User: A cysteine in a loop stands out at this site on a DUF664 domain-containing protein from Kribbella. The binder is a nanobody, numbered sequentially along its chain.

Target: MELTGSDFDRIRREHLRGVRRHDFALLWLAAEQRADALKARRREDSYLAGVVSTCRWIANAGVTFDEPIDGRHGESARSPIGCRSSSAIEELIESEASEAERLSARGWDPPGMPGYVAGVTATFAWTWRRSHRPPIEVSGLLAG

Starting binder: EVQLVESGGGLVQAGGSLRLSCVASGISSSIYPMAWYRQPPGNERDWVATIFNDYIGAADSVKGRFTVSRDNAKNTLYLQMNSLEPEDTATYYCWDYNYGIWGQGTLVTVSS

Computed backbone of the complex, before any changes:
């Protein structure tokens, strides 16, 4: 997914706790670039899919389909656990993060997606639970 | 009331094709994430394929033969099954992660 200035402008401070919009954008860009590289090589990484899905929803991003669905080329990002079309707001972010943590504690993932919930949980841990460790390693994010 | 109803099952010869449908009702949003499972006679339910946001995964035994797709306007999940083999004989169920519910199933019988 190629990110635009409009995508970054949609990032809201109230969707982040202890993470600057700039640092979130660096993570999101790195996650998208890594996912694109894997897709080009026909590889899959469910942990990374969890990171990307969470970033897109927090940012209220548009998602472009590989193939049109009913003539549509995309849709708004859905929430990473409940897969809801509602845009991220603080109450929904809290609900999604809590559900991700509950599923992670039980060792559960969507079928065929090992590590997906871990990717979601790690992303919320950083963006919403004030963890100092980003969900993936990105140059410029680890100041400590 | 949230319900899933599978259809499209039937008797087909080996090498044939079938398309299964799973219609969701009572759901106000997308059918994400959803999966197909199958239960061979006398056996446990086995995972077949999942569709979840941009991600589509399938069991190794059906990769290249089965394709998952969806129609959000009709709130319907599809399973296109090609090159069917007798070991594909099973009752096929769709499953909705968000509500934790199963459909009633649709029987697929593949004769040799």
């Amino acid at each position: 997914m190629e990110l635009t200035g409009s995508d970054f402008d949609r990032i809201r401070r109230e969707h982040l706790r202890g993470v600057r919009r700039h640092d979130f954008a660096l993570l999101w860009l790195a996650a998208e670039q890594r996912a694109d590289a894997l897709k080009a090589r026909r590889r899959e990484d469910s942990y990374l899919a969890g990171v990307v899905s969470t970033c897109r929803w927090i940012a209220n991003a548009g998602v472009t389909f590989d193939e049109p669905i009913d003539g549509r080329h995309g849709e708004s990002a859905r929430s990473p656990i409940g897969c809801r079309s509602s845009s991220a707001i603080e109450e929904l972010i809290e609900s999604e993060a809590s559900e991700a943590e509950r599923l992670s504690a039980r060792g559960w993932d969507p079928p065929g997606m090992p590590g997906y919930v871990a990717g979601v949980t790690a992303t919320f841990a950083w963006t919403w639970r004030r963890s100092h460790r980003p969900p993936i390693e990105v140059s410029g994010l680890l100041a400590g | 009331e949230v319900q899933l109803v599978e259809s499209g099952g039937g008797l087909v010869q080996a090498g044939g094709s079938l398309r299964l449908s799973c219609v969701a009702s009572g759901i106000s949003s997308s059918i994400y994430p959803m999966a197909w499972y199958r239960q061979p006679p006398g056996n446990e339910r086995d995972w077949v394929a999942t569709i979840f946001n941009d991600y589509i995964g399938a069991a190794d035994s059906v990769k290249g033969r089965f394709t998952v797709s969806r129609d959000n306007a009709k709130n319907t999940l599809y399973l296109q099954m090609n090159s069917l083999e007798p070991e594909d004989t099973a009752t096929y169920y769709c499953w909705d992660y968000n509500y934790g519910i199963w459909g009633q199933g649709t029987l697929v019988t593949v004769s040799s």

Where does it begin?

Advisor: Without a reliable pose on the target. All structures and binding effects here come from computational prediction, not laboratory measurement.

User: The first step makes T50V and D54P in the binder's CDR2. Is this variant expected to bind less well than the start?

Advisor: Yes, it is predicted to bind less well. The edits remove a hydroxyl and a negative charge, but neither design settles into a convincing pose, so contacts cannot explain the loss. Both edits are dropped.

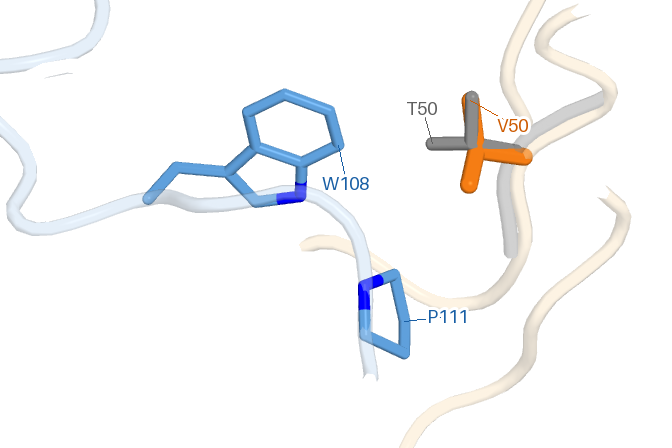
T50V near target W108 and P111, with the old binder laid onto the new pose, the old side chain gray, the new one orange and target residues blue. Throughout, dashed lines are the polar contacts of just the one model drawn; the description keeps to bonds found in a majority of the models.

User: What is the expected outcome of F52L in CDR2 with Y97W in CDR3?

Advisor: Predicted binding is much improved, and a credible pose appears. L52 nestles against target C83, P110, M113 and Y116, a largely nonpolar patch suited to leucine. W97 hydrogen bonds to the target's I81 backbone and rests on L103, D109 and P110. This step alone cannot divide the credit, and both edits enter the best design so far.

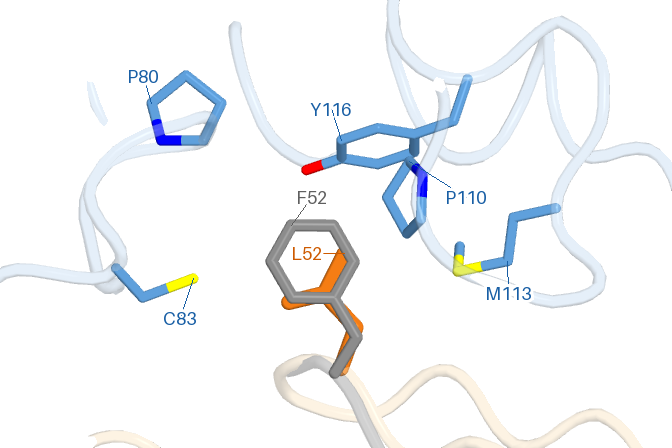
F52L with target P80, C83, P110, M113 and Y116.

User: Would you keep or drop N53Q with A58N, both in CDR2?

Advisor: Drop them; predicted binding suffers. N53 only grazes target S53, R78 and S79. The longer Q53 reaches V63 and hydrogen bonds to E75 and the backbones of S76 and R78. Position 58 has no lasting contact either way. The added bonds do not explain the decline, and neither edit can be singled out.

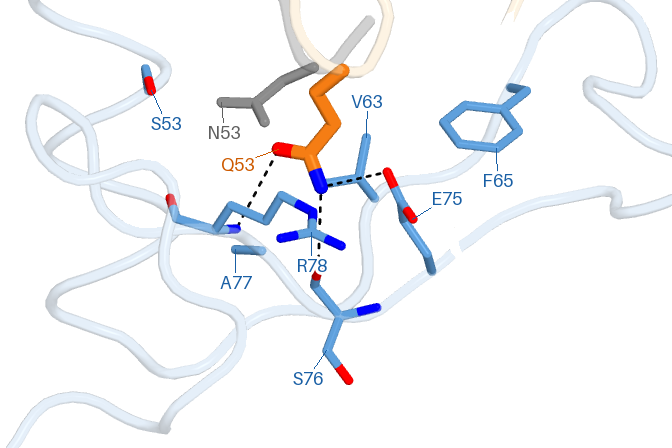
N53Q with target S53, V63, F65, E75, S76, A77 and R78.

User: Is the W97Y reversion predicted to bind more tightly than the best design so far?

Advisor: No, about as tightly in the prediction. Tyrosine preserves the hydrogen bond to the target's I81 backbone and trades L103, D109 and P110 for I81 and W108, while binder W95 also meets W108. Either aromatic seems to serve. Since this variant differs from the start only by F52L, the leucine appears to account for most of the earlier gain. W97 stays.

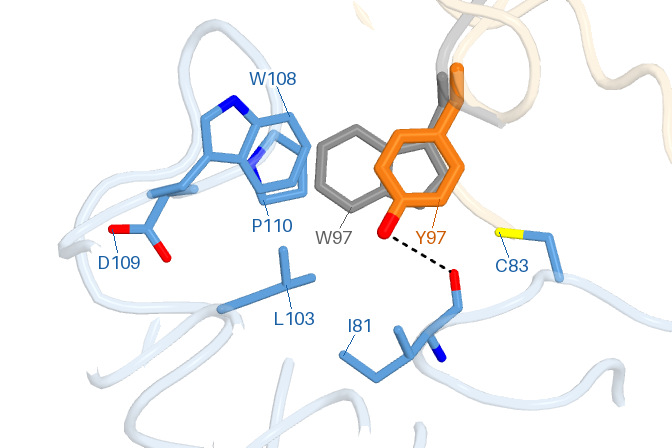
W97Y with target I81, C83, L103, W108, D109 and P110.

User: Is predicted binding lower or higher after G57S in CDR2?

Advisor: Higher, as modelled. G57 makes no persistent contact, whereas S57 hydrogen bonds to the backbone of target G112. A small hydroxyl plausibly suits a spot where the target's glycine leaves the main chain accessible. The edit carries forward.

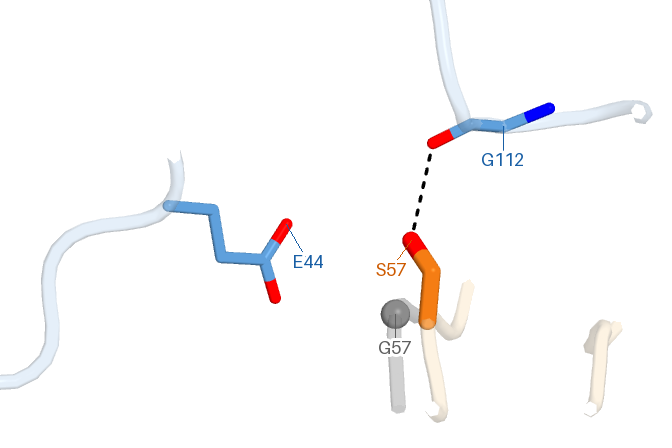
G57S with target E44 and G112.

User: Does T50L in CDR2 impair modelled binding?

Advisor: Yes, predicted binding is severely impaired. T50 lies against target P111 and hydrogen bonds to its backbone; with leucine, the binder has no dependable pose. Leucine is larger and lacks the hydroxyl, so lost bonding, crowding or both may be responsible. T50 stays.

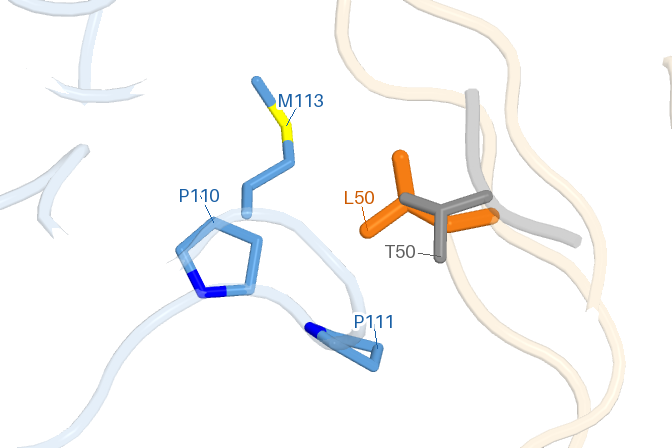
T50L with target P110, P111 and M113.

User: Is the variant with N98Q in CDR3 expected to bind less well?

Advisor: No, comparable binding is predicted. The longer amide moves its hydrogen bond from the backbone of target G82 to that of I81, and binder Y55 gains one to the A49 backbone. This target loop seems to accommodate either length. N98 is retained.

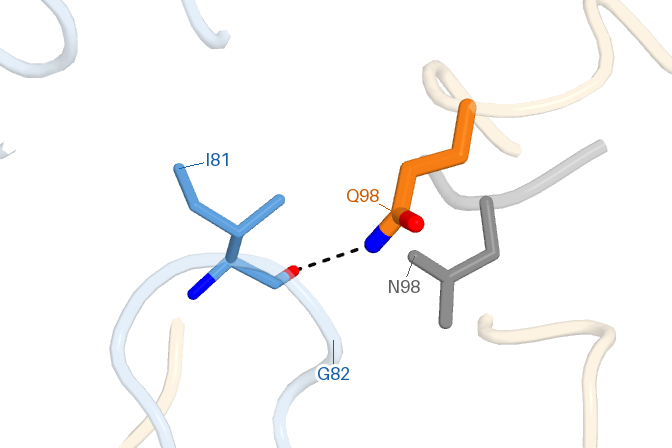
N98Q with target I81 and G82.

User: Report the expected outcome of D54Q with Y55R in CDR2.

Advisor: Binding is expected to be impaired. D54 forms a salt bridge with target R56; neutral Q54 instead touches V63 and F65 and hydrogen bonds to E75. Y55 lies on target A49 and M113; R55 keeps A49 and bonds to S53, but loses M113 and brings positive charge near R56. Binder N98 also loses its bond to G82. Swapping attraction for repulsion is a plausible cause, though the edits are not separated. Neither is kept.

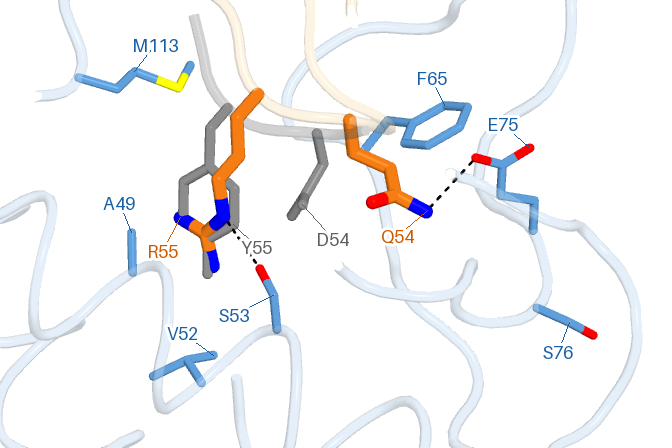
Y55R and D54Q with target A49, V52, S53, F65, E75, S76 and M113.

User: Would you keep or drop Y32Q in CDR1?

Advisor: Either way; predicted binding hardly shifts. Y32 leans on target C83, while Q32 merely brushes R78 and C83, and binder N98 loses its bond to the G82 backbone. Those contacts appear dispensable in this design. The best design so far keeps Y32.

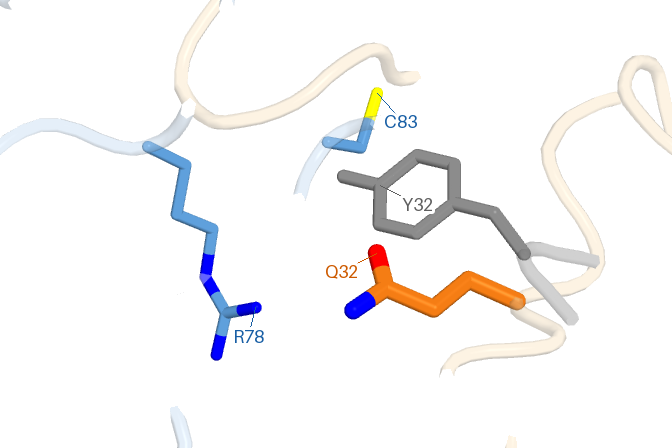
Y32Q with target R78 and C83.

User: With P33F in CDR1 and Y55W in CDR2, is the nanobody expected to bind more tightly?

Advisor: Yes, it is predicted to. P33 has no regular partner, but F33 reaches target C83, W108, P110 and P111. W55 retains tyrosine's contacts with A49 and M113 and adds V52. The pose moves: the binder's S30 backbone bonds to R78, N72 meets I69, and D71 leaves the like-charged D70, while W97 loses D109 and P110. The larger rings probably cover more nonpolar surface, though neither earns sole credit. Both carry forward.

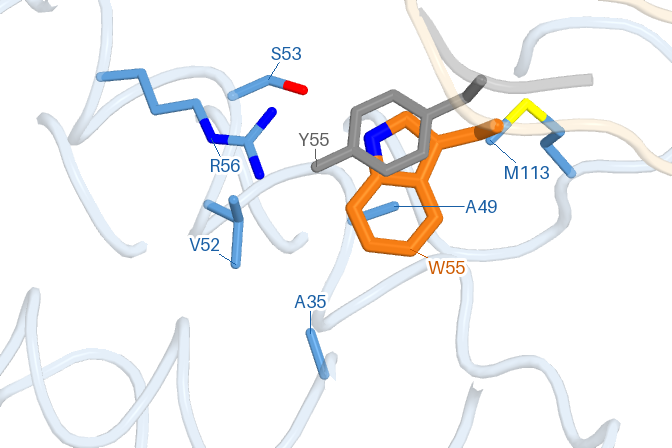
Y55W with target A35, A49, V52, S53, R56 and M113.

User: Is predicted binding lower or higher after I31T in CDR1?

Advisor: Neither; it is computed to be essentially the same. Neither side chain holds a contact with the target, which probably explains the tolerance. Elsewhere, binder L52 and N53 pick up C83 and N53 bonds to the S79 backbone, while Y32 loses C83 and the S30 backbone loses R78. I31 remains.

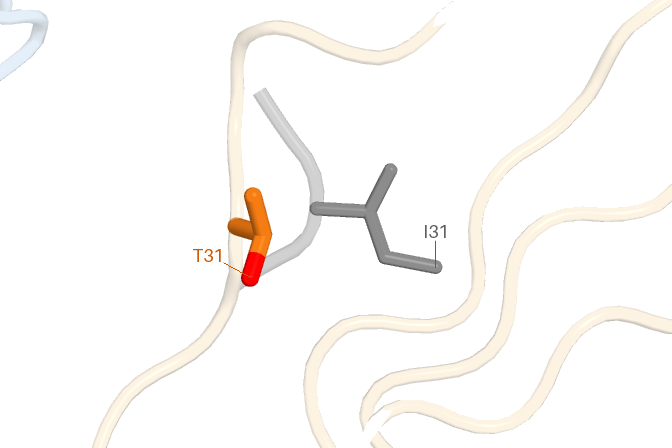
I31T, with no target residue close enough to be drawn.

User: Do T50I and L52M in CDR2 impair modelled binding?

Advisor: Yes, heavily, according to the prediction. I50 touches target P110, P111 and M113 but lacks threonine's backbone hydrogen bond. M52 keeps leucine's partners, P110, M113 and Y116. The binder repositions, gaining bonds from Y32 to E75 and W55 to S53, but separating S30 from R78, F33 from P111 and N72 from I69. The earlier T50L result makes position 50 the suspect, without clearing M52. Both are discarded.

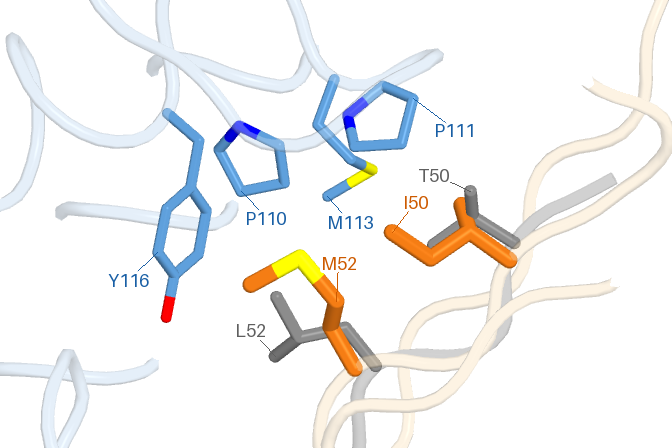
L52M and T50I with target P110, P111, M113 and Y116.

User: Is the variant with T50L and D54W in CDR2 expected to bind less well?

Advisor: Yes, it is predicted to bind far less well. L50 sits on target P111 and M113 without the hydrogen bond, and W54 lies against S53, R56 and V63 without the salt bridge. The pose moves, and binder S30, F33 and N72 lose the same contacts as in the previous step, while Y32 and N53 gain some. Added packing apparently does not compensate. T50L is damaging alone, so tryptophan's share is unclear. Neither edit stays.

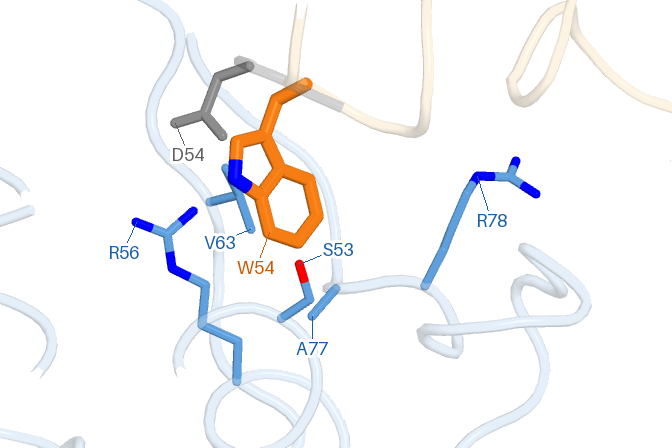
D54W with target S53, R56, V63, A77 and R78.

User: What is the expected outcome of D54E in CDR2?

Advisor: Binding is expected to improve. Both acids form a salt bridge with target R56, so the contacts alone do not explain the gain. Glutamate's extra methylene may let the charges meet more comfortably. E54 joins the best design so far.

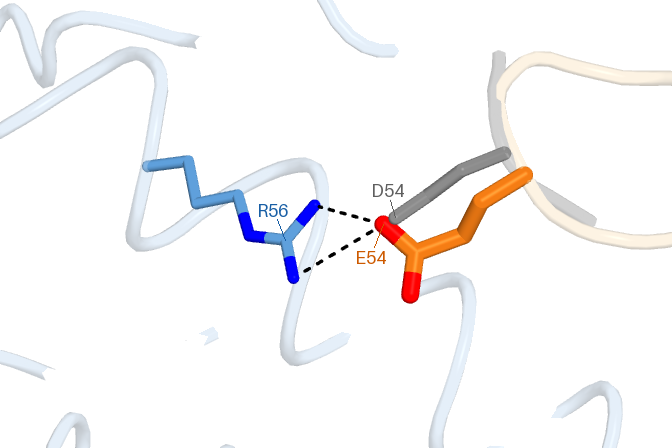
D54E with target R56.

User: Would you keep or drop T50M with E54R in CDR2?

Advisor: Drop them; predicted binding suffers badly. M50 touches target M113 but gives up the bond to the P111 backbone. R54 rests on F65, and the reversed charge cannot pair with R56. Binder S30 also loses its bond to E75, and W95 its contact with P111. Both edits remove a polar anchor, so either could contribute.

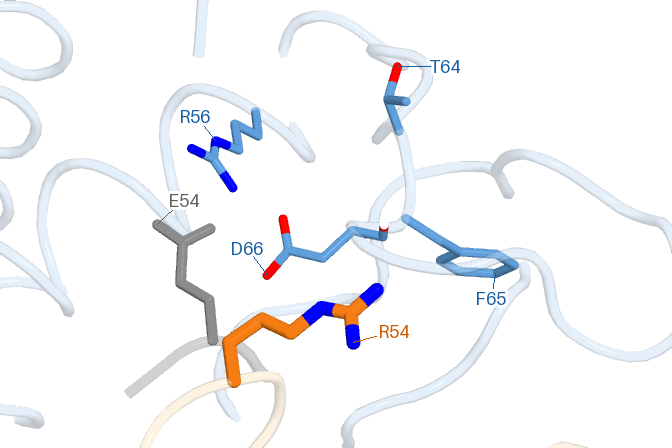
E54R with target R56, T64, F65 and D66.

User: Which design is best overall?

Advisor: The one carrying P33F, F52L, D54E, Y55W, G57S and Y97W. It has a confidently modelled interface and is predicted to bind far better than the start.

Final binder: EVQLVESGGGLVQAGGSLRLSCVASGISSSIYFMAWYRQPPGNERDWVATILNEWISAADSVKGRFTVSRDNAKNTLYLQMNSLEPEDTATYYCWDWNYGIWGQGTLVTVSS

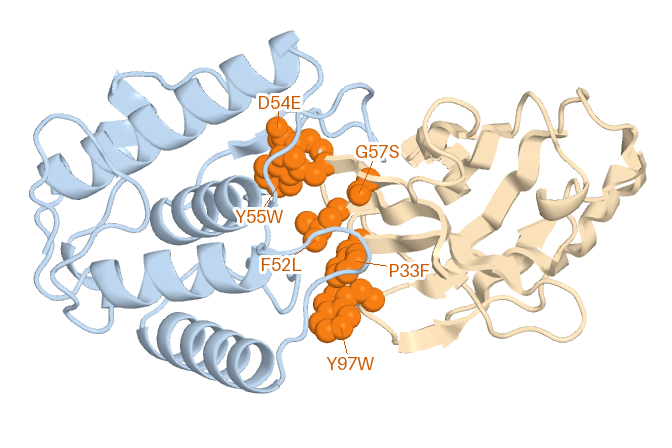
The whole final complex, with the target pale blue, the binder pale orange and side chains that differ from the start as orange spheres.

User: What does this target want from a binder?

Advisor: The predictions favor nonpolar cover for the target's proline-rich loop and its neighbors. Binder L52, preferred over phenylalanine, meets P110, M113 and Y116. F33 spans C83, W108, P110 and P111, and W55 covers A49, V52 and M113, although those rings are supported only as a pair. Binder W47 and W95 also lie against P111.

Around that packing, they favor well-placed polar groups: threonine at binder position 50 for the P111 backbone, serine at 57 for the G112 backbone, and an acid at 54, preferably glutamate, for R56. Binder S30 bonds to E75 and R78, while W97 and N98 hold the backbone from I81 to C83. There is latitude for tyrosine at 97, glutamine at 32 or 98, and threonine at 31.

The predictions argue against replacing T50 with a hydrophobic residue, removing the acid at 54, or putting positive charge near target R56, though the evidence for the last two comes from combined edits. Extra contacts alone are no assurance of better predicted binding.